The target is methylmalonyl-CoA mutase from Actinomycetes. Its binding site here combines an exposed β-strand with neighboring helices and loops rich in charged side chains.

Target sequence: MTRVRPRVLLVELTETPEAARLSRLLRDAGVEVIHAGVLAGAEPILRTAEQEDPDALGVFGGAAPAGLADGLGDVHLFVVGPGNTDDPENPAEPLEALAERLAGGRSHTARIPSDRAR

The starting design is a 94-residue minibinder: SPRPPVYRVRLYLTPEGRGVIRFRHTGSRGAVVVITIEVDERGNYRVEVRTEGEVDYREVLRALERALRRLTDLAPHERRALEAVIERVRRMAQ

This is the structural model for those sequences.
């Protein structure tokens, strides 16, 4: 059975209110969301990802734990944070824009050439 | 704490637009509870509960109540259905 709906796993290293907001935005955009509450450390996160088989995994409340990226294989890892003002190359992205990217709407639309309005 | 309560909530819409809330909890002694709530746009809902092992419903209740607080953006009819399930679990935890 082929999954047509993206599946996104959201993990909070510490309680992070933005996770609930992103969950709703993703669900409304047609995404299947798995919201794991607080779950710290690469091992429990990797076990959860194996069980849920997500297309993408988001981390809230801090930097991704060491070993997480390496263990995820094809799962797209993203980190949602305040956009540390010390890092001008990673400013805070609005959750709405992030949800659109994760839902694949703009990426899938871009596979349809942008000049093809049919 | 090295072992906080572990729960997950799966949220999606069916193609018909019905809300699905699937709550999974693994208790401190390893028991598993899965509660699936499907709610139509009229507010009718159904609940399926599966368990493995000896369930401590006080743990399940605490996890459900935390989930309700963190799922701030559920549609009103979905929130009402989840609240009804939580109340049923509260009675089981007594």
């Amino acid at each position: 059975m082929t999954r047509v709906r993206p599946r996104v796993l959201l993990v909070e290293l510490t309680e992070t209110p933005e996770a609930a907001r992103l969950s709703r935005l993703l669900r409304d955009a047609g995404v299947e969301v798995i919201h794991a509450g607080v779950l710290a450390g690469a091992e429990p996160i990797l076990r959860t990802a194996e069980q849920e088989d997500p297309d993408a995994l988001g981390v809230f409340g801090g930097a991704a734990p060491a070993g997480l990226a390496d263990g995820l294989g094809d799962v797209h890892l993203f980190v949602v944070g305040p956009g540390n003002t010390d890092d001008p190359e990673n400013p805070a992205e609005p959750l709405e824009a992030l949800a659109e990217r994760l839902a694949g709407g703009r990426s899938h639309t871009a596979r349809i050439p942008s000049d093809r309005a049919r | 704490s090295p072992r906080p309560p572990v729960y997950r909530v799966r949220l999606y819409l069916t193609p018909e637009g019905r809300g699905v809330i699937r709550f999974r909890h693994t208790g401190s002694r390893g028991a598993v509870v899965v509660i699936t709530i499907e709610v139509d746009e009229r507010g009718n809902y159904r609940v399926e509960v599966r368990t493995e092992g000896e369930v401590d419903y006080r743990e399940v209740l605490r996890a459900l109540e935390r989930a309700l607080r963190r799922l701030t953006d559920l549609a009103p009819h979905e929130r009402r259905a989840l609240e009804a399930v939580i109340e049923r679990v509260r009675r089981m935890a007594q």

Every structure and binding effect described here is a computed prediction, not a measurement.

At the start, the binder's first strand pairs with the target's, with backbone hydrogen bonds from binder Val9 to target His35 and from binder Leu11 to target Val33. Salt bridges surround this pairing. Binder Arg8 and Arg10 reach target Glu52, binder Arg70 meets target Glu12 and Glu15, and binder Glu78 meets target Arg27. Each trial makes one mutation in the running best, initially the starting design, and is compared with it.

Trial 1, E78Y, is predicted to diminish binding sharply. Glu78, on the binder's second helix, forms a salt bridge with target Arg27, and with tyrosine there the binder has no reliable placement. A bulky, neutral ring probably cannot replace the carboxylate's attraction to arginine.

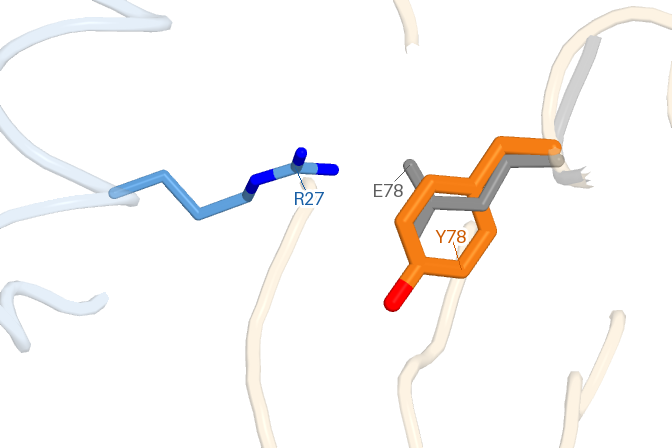
E78Y overlaid on the earlier pose near target Arg27, with the old side chain gray, the new one orange and target residues blue. Throughout, dashed lines are the polar contacts of just the one model drawn; the text goes by what most predictions agree on, which may be fewer bonds.

Trial 2 makes R70K, and predicted affinity decreases. Arg70 reaches from the binder's first helix to target Glu12 and Glu15. Lysine keeps the positive charge, yet its complex is uncertain, suggesting that arginine's reach or hydrogen-bonding geometry matters more than charge alone.

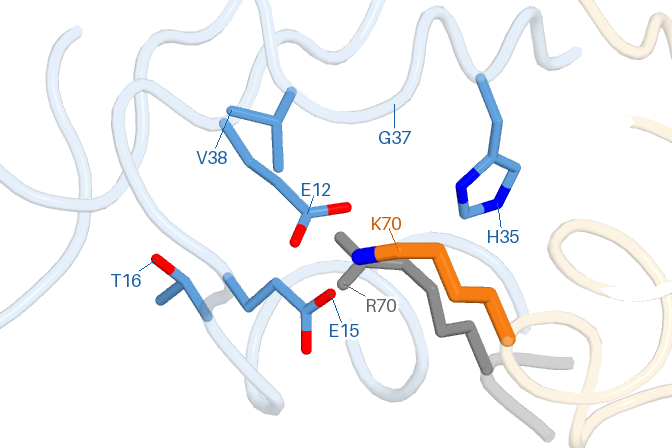
R70K beside target Glu12, Glu15 and His35.

In trial 3, R70H, predicted affinity decreases greatly. No dependable binding arrangement emerges. Histidine is shorter than arginine and mostly neutral, and its rigid ring may be poorly placed to engage the target's glutamates.

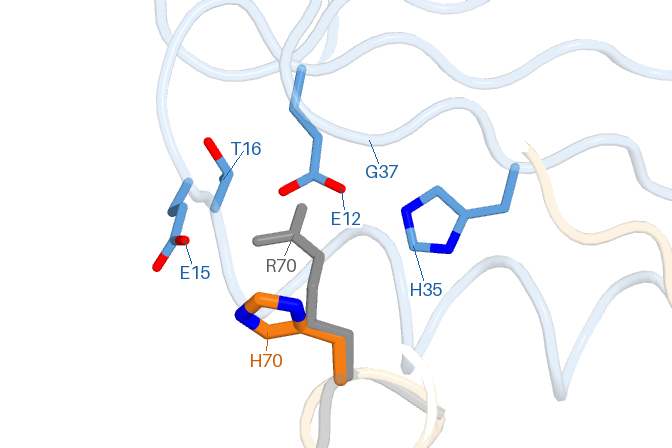
R70H overlaid on the earlier pose, near target Glu12, Glu15 and His35.

Trial 4, Y12F, is predicted to boost binding and becomes the running best. Tyr12, on the binder's first strand, rests against target Arg5 and Glu32. Phenylalanine retains the Glu32 contact, while elsewhere binder Arg70 loses its salt bridge to target Glu15. The hydroxyl appears dispensable, though these contacts do not explain the gain.

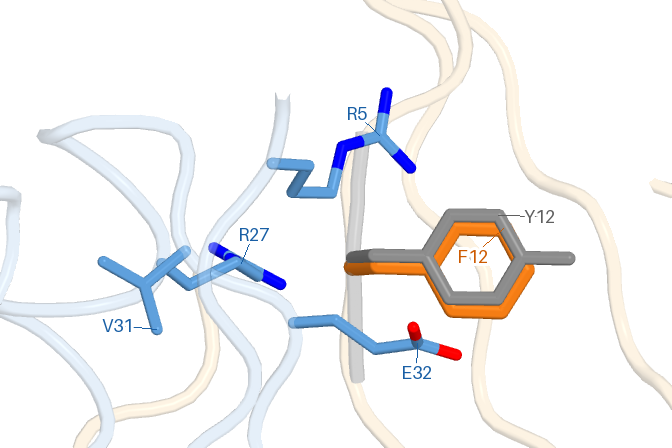
Y12F among target Arg5, Arg27, Val31 and Glu32.

With R70S in trial 5, predicted affinity decreases steeply. In the running best, binder Arg70 pairs with target Glu12 and lies against Glu15 and Gly37. The serine variant docks differently, with Ser70 only grazing target Thr2 and His108. Serine may be too short to hold the original site.

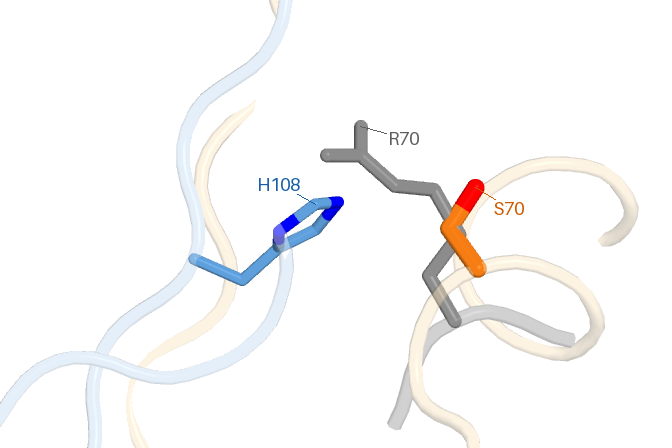
R70S near target His108, with the old binder overlaid on the new pose.

Trial 6 introduces R70Y, which is predicted to diminish binding. Tyrosine still touches target Gly37 but gives up the Glu12 salt bridge and the Glu15 contact, and binder Arg8 loses its packing against target Ile34. Bulk seems a poor substitute for a polar link to the target.

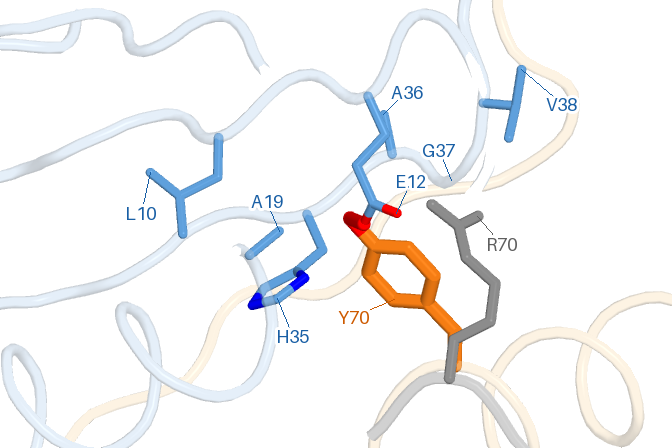
R70Y beside target Glu12, His35 and Gly37.

Trial 7, L71M, brings a large decrease in predicted affinity. Leu71, in the loop after the binder's first helix, leans on target His35. Methionine is also hydrophobic, but the variant cannot be placed with confidence. Leucine's branched shape may fit better than a longer, more flexible chain.

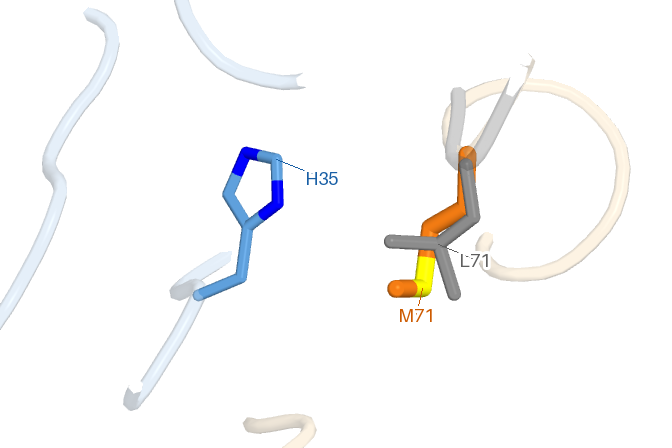
L71M next to target His35.

In trial 8, D73T is predicted to diminish binding strongly. The binder's loop residue Asp73 nestles against target Ala20, Arg21 and Arg24, and its backbone hydrogen-bonds to Arg24. Threonine still contacts Ala20 and Arg24 and adds a hydrogen bond to the Ala20 backbone, but loses Arg21. The new bond apparently cannot make up for removing a negative charge beside these arginines.

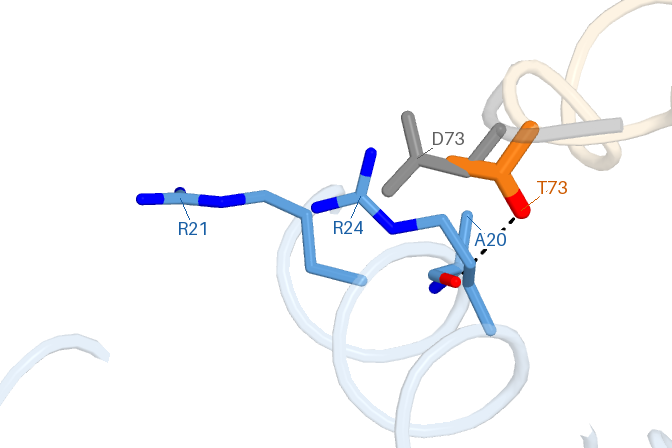
D73T against target Ala20, Arg21 and Arg24.

Trial 9 makes V9D, and predicted affinity decreases sharply. Binder Val9 pairs with target His35 through its backbone, and the aspartate variant has no well-defined docking position. Side chains can matter even when the contact uses the backbone: valine favors β-strands, whereas aspartate suits them poorly and may unsettle the pairing.

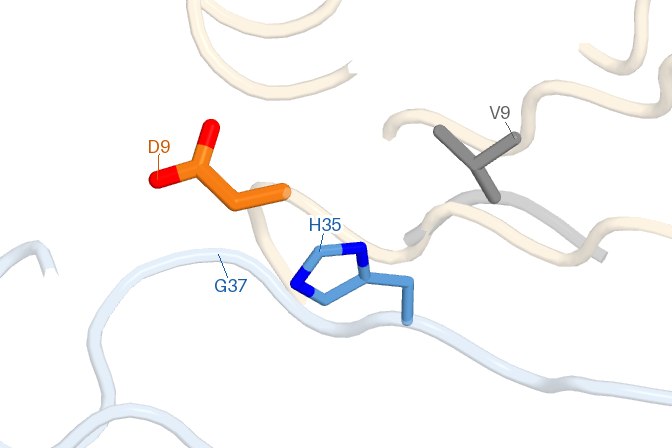
V9D overlaid on the earlier pose, near target His35 and Gly37.

Trial 10 repeats R70K, now alongside binder Phe12, and is predicted to diminish binding greatly. Arginine's salt bridge to target Glu12 and its packing against Glu15 and Gly37 give way to an uncertain complex. Again, keeping the charge appears insufficient.

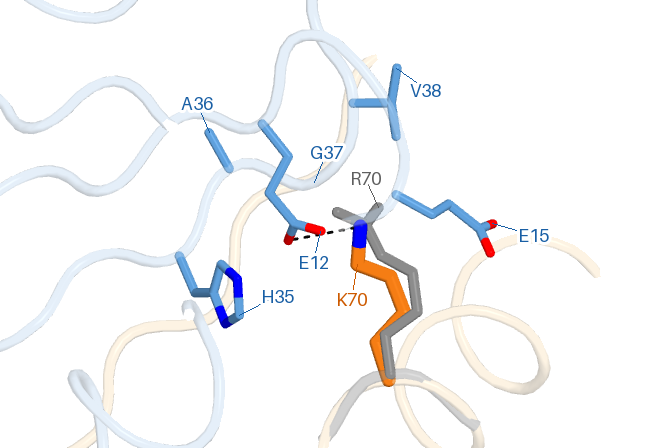
R70K among target Glu12, Glu15, His35 and Gly37.

For R10K in trial 11, predicted affinity decreases steeply. Arg10, on the binder's first strand, forms salt bridges with target Glu32 and Glu52 and covers Ile34, although it sits near the like charge of target Arg7. Lysine yields no trustworthy placement. It may retain that repulsion while spanning the glutamates less well.

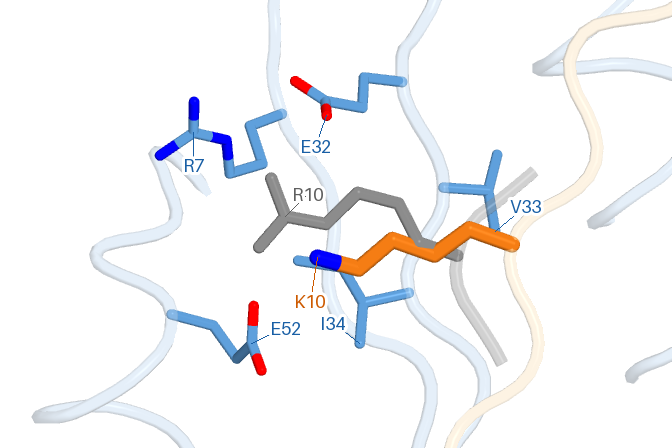
R10K overlaid on the earlier pose, near target Arg7, Glu32, Ile34 and Glu52.

Trial 12, P15A, leaves predicted affinity essentially unchanged and is not kept. Neither proline nor alanine at this binder loop position makes a lasting contact with the target, and the loop does not seem to need proline's rigidity.

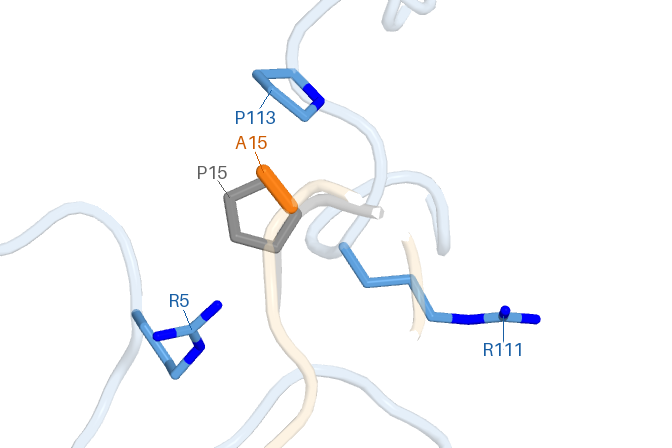
P15A with target Arg5, Arg111 and Pro113.

Trial 13 makes P15E, and predicted affinity increases, so the mutation is carried forward. The new glutamate only brushes target Arg5, but opposite charges can attract without close packing. Elsewhere, binder Leu11 gains contacts with target Arg27 and His35, and binder Arg70 recovers its salt bridge to the target's own Glu15. The benefit may therefore be partly indirect.

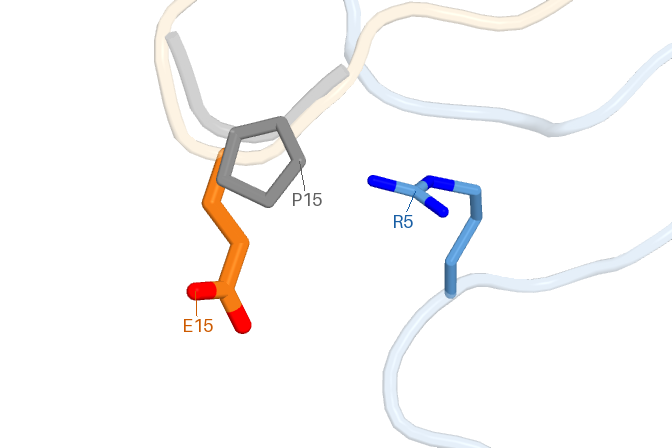
P15E near target Arg5.

In trial 14, A75P is predicted to boost binding and joins the running best. Alanine in this binder loop scarcely reaches target Arg24 and Arg27, whereas proline sits against both. Binder Asp73 gains a salt bridge to target Arg21, although binder Leu11, Phe12 and Asp73 lose packing against target His35, Arg5 and Ala20, respectively. Proline plausibly adds contact surface while stiffening the loop in a useful shape.

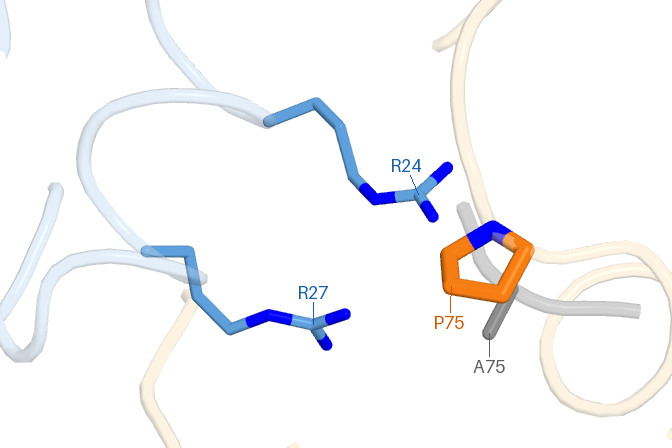
A75P beside target Arg24 and Arg27.

With R10Y in trial 15, predicted affinity increases, giving a new running best. Tyrosine gives up arginine's salt bridges to target Glu32 and Glu52, keeps the Ile34 contact, and both lies against and hydrogen-bonds to Glu52. It also removes the positive charge near target Arg7. Relief of that repulsion, together with a broad ring for packing, may explain why tyrosine fares differently from lysine.

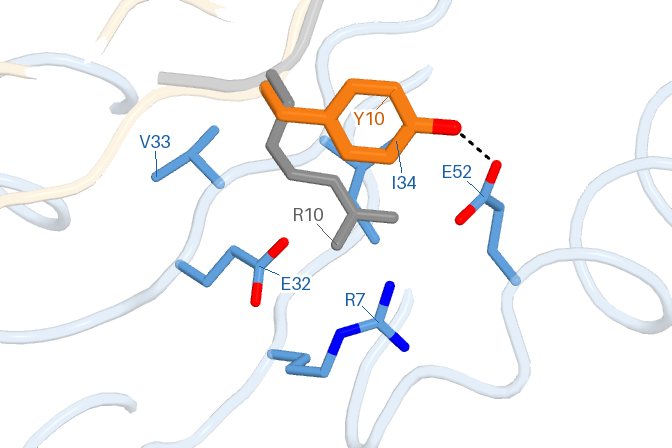
R10Y among target Arg7, Glu32, Ile34 and Glu52.

Trial 16, R70N, has no appreciable effect on predicted binding, so the running best retains arginine. Asparagine trades the salt bridges to target Glu12 and Glu15 for hydrogen bonds to Glu12 and His35, and also rests on His35. In this version of the binder, a well-placed polar link to Glu12 seems able to serve without a positive charge.

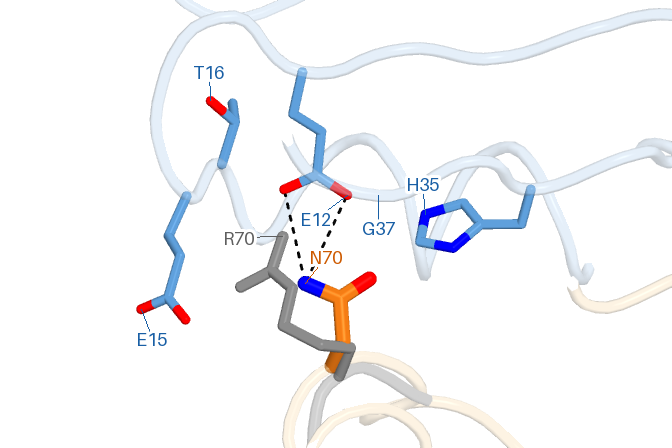
R70N beside target Glu12, Glu15 and His35.

Trial 17 introduces E78H and is predicted to diminish binding severely. Histidine removes the negative charge that pairs with target Arg27, and the binder's position becomes uncertain. Together with the tyrosine result, this suggests that the position needs an acidic side chain.

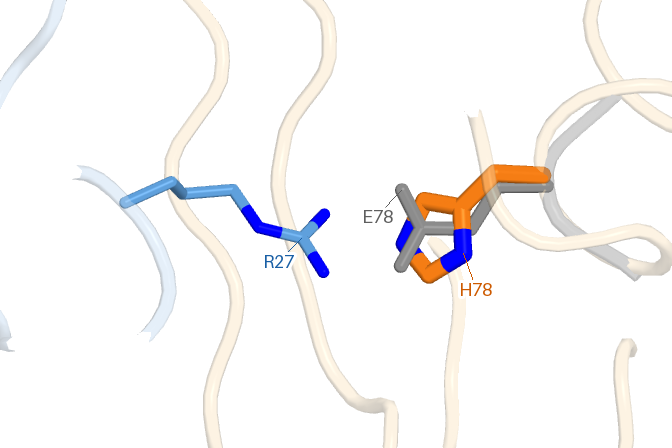
E78H overlaid on the earlier pose, near target Arg27.

The overall best design carries Y12F, P15E, A75P and R10Y. Its predicted binding is far better than that of the starting design, and its interface is modeled with confidence.

Final sequence: SPRPPVYRVYLFLTEEGRGVIRFRHTGSRGAVVVITIEVDERGNYRVEVRTEGEVDYREVLRALERALRRLTDLPPHERRALEAVIERVRRMAQ

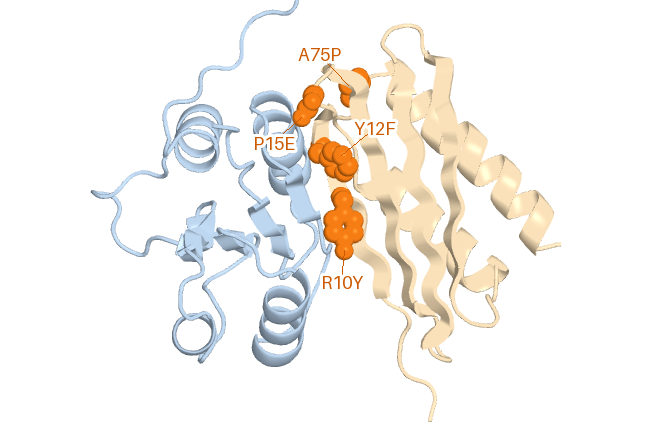
The whole final complex, with the target pale blue, the binder pale orange and the side chains that differ from the start as orange spheres.

Against this target, the predictions favor a binder strand that pairs with target Val33 and His35, with a strand-forming residue such as valine at binder position 9. Along that strand, Arg8 engages target Gln51 and Glu52, while Leu11 and Leu13 lie against target Arg27, though none of these binder residues is varied here. Tyrosine is favored at binder position 10, to cover target Ile34 and hydrogen-bond to Glu52, and phenylalanine at position 12, against target Arg5 and Glu32.

Around the strand, the predictions favor acidic binder residues facing the target's arginines: Glu78 at Arg27, Asp73 at Arg21 and Arg24, and, more loosely, Glu15 near Arg5. The binder loop between the helices does best with leucine at 71 and proline at 75. Binder position 70 appears to need a polar link to target Glu12, which arginine or asparagine can supply. The predictions argue against removing the acids at binder positions 73 and 78, putting aspartate at 9, or assuming that conservative swaps such as arginine to lysine and leucine to methionine are harmless.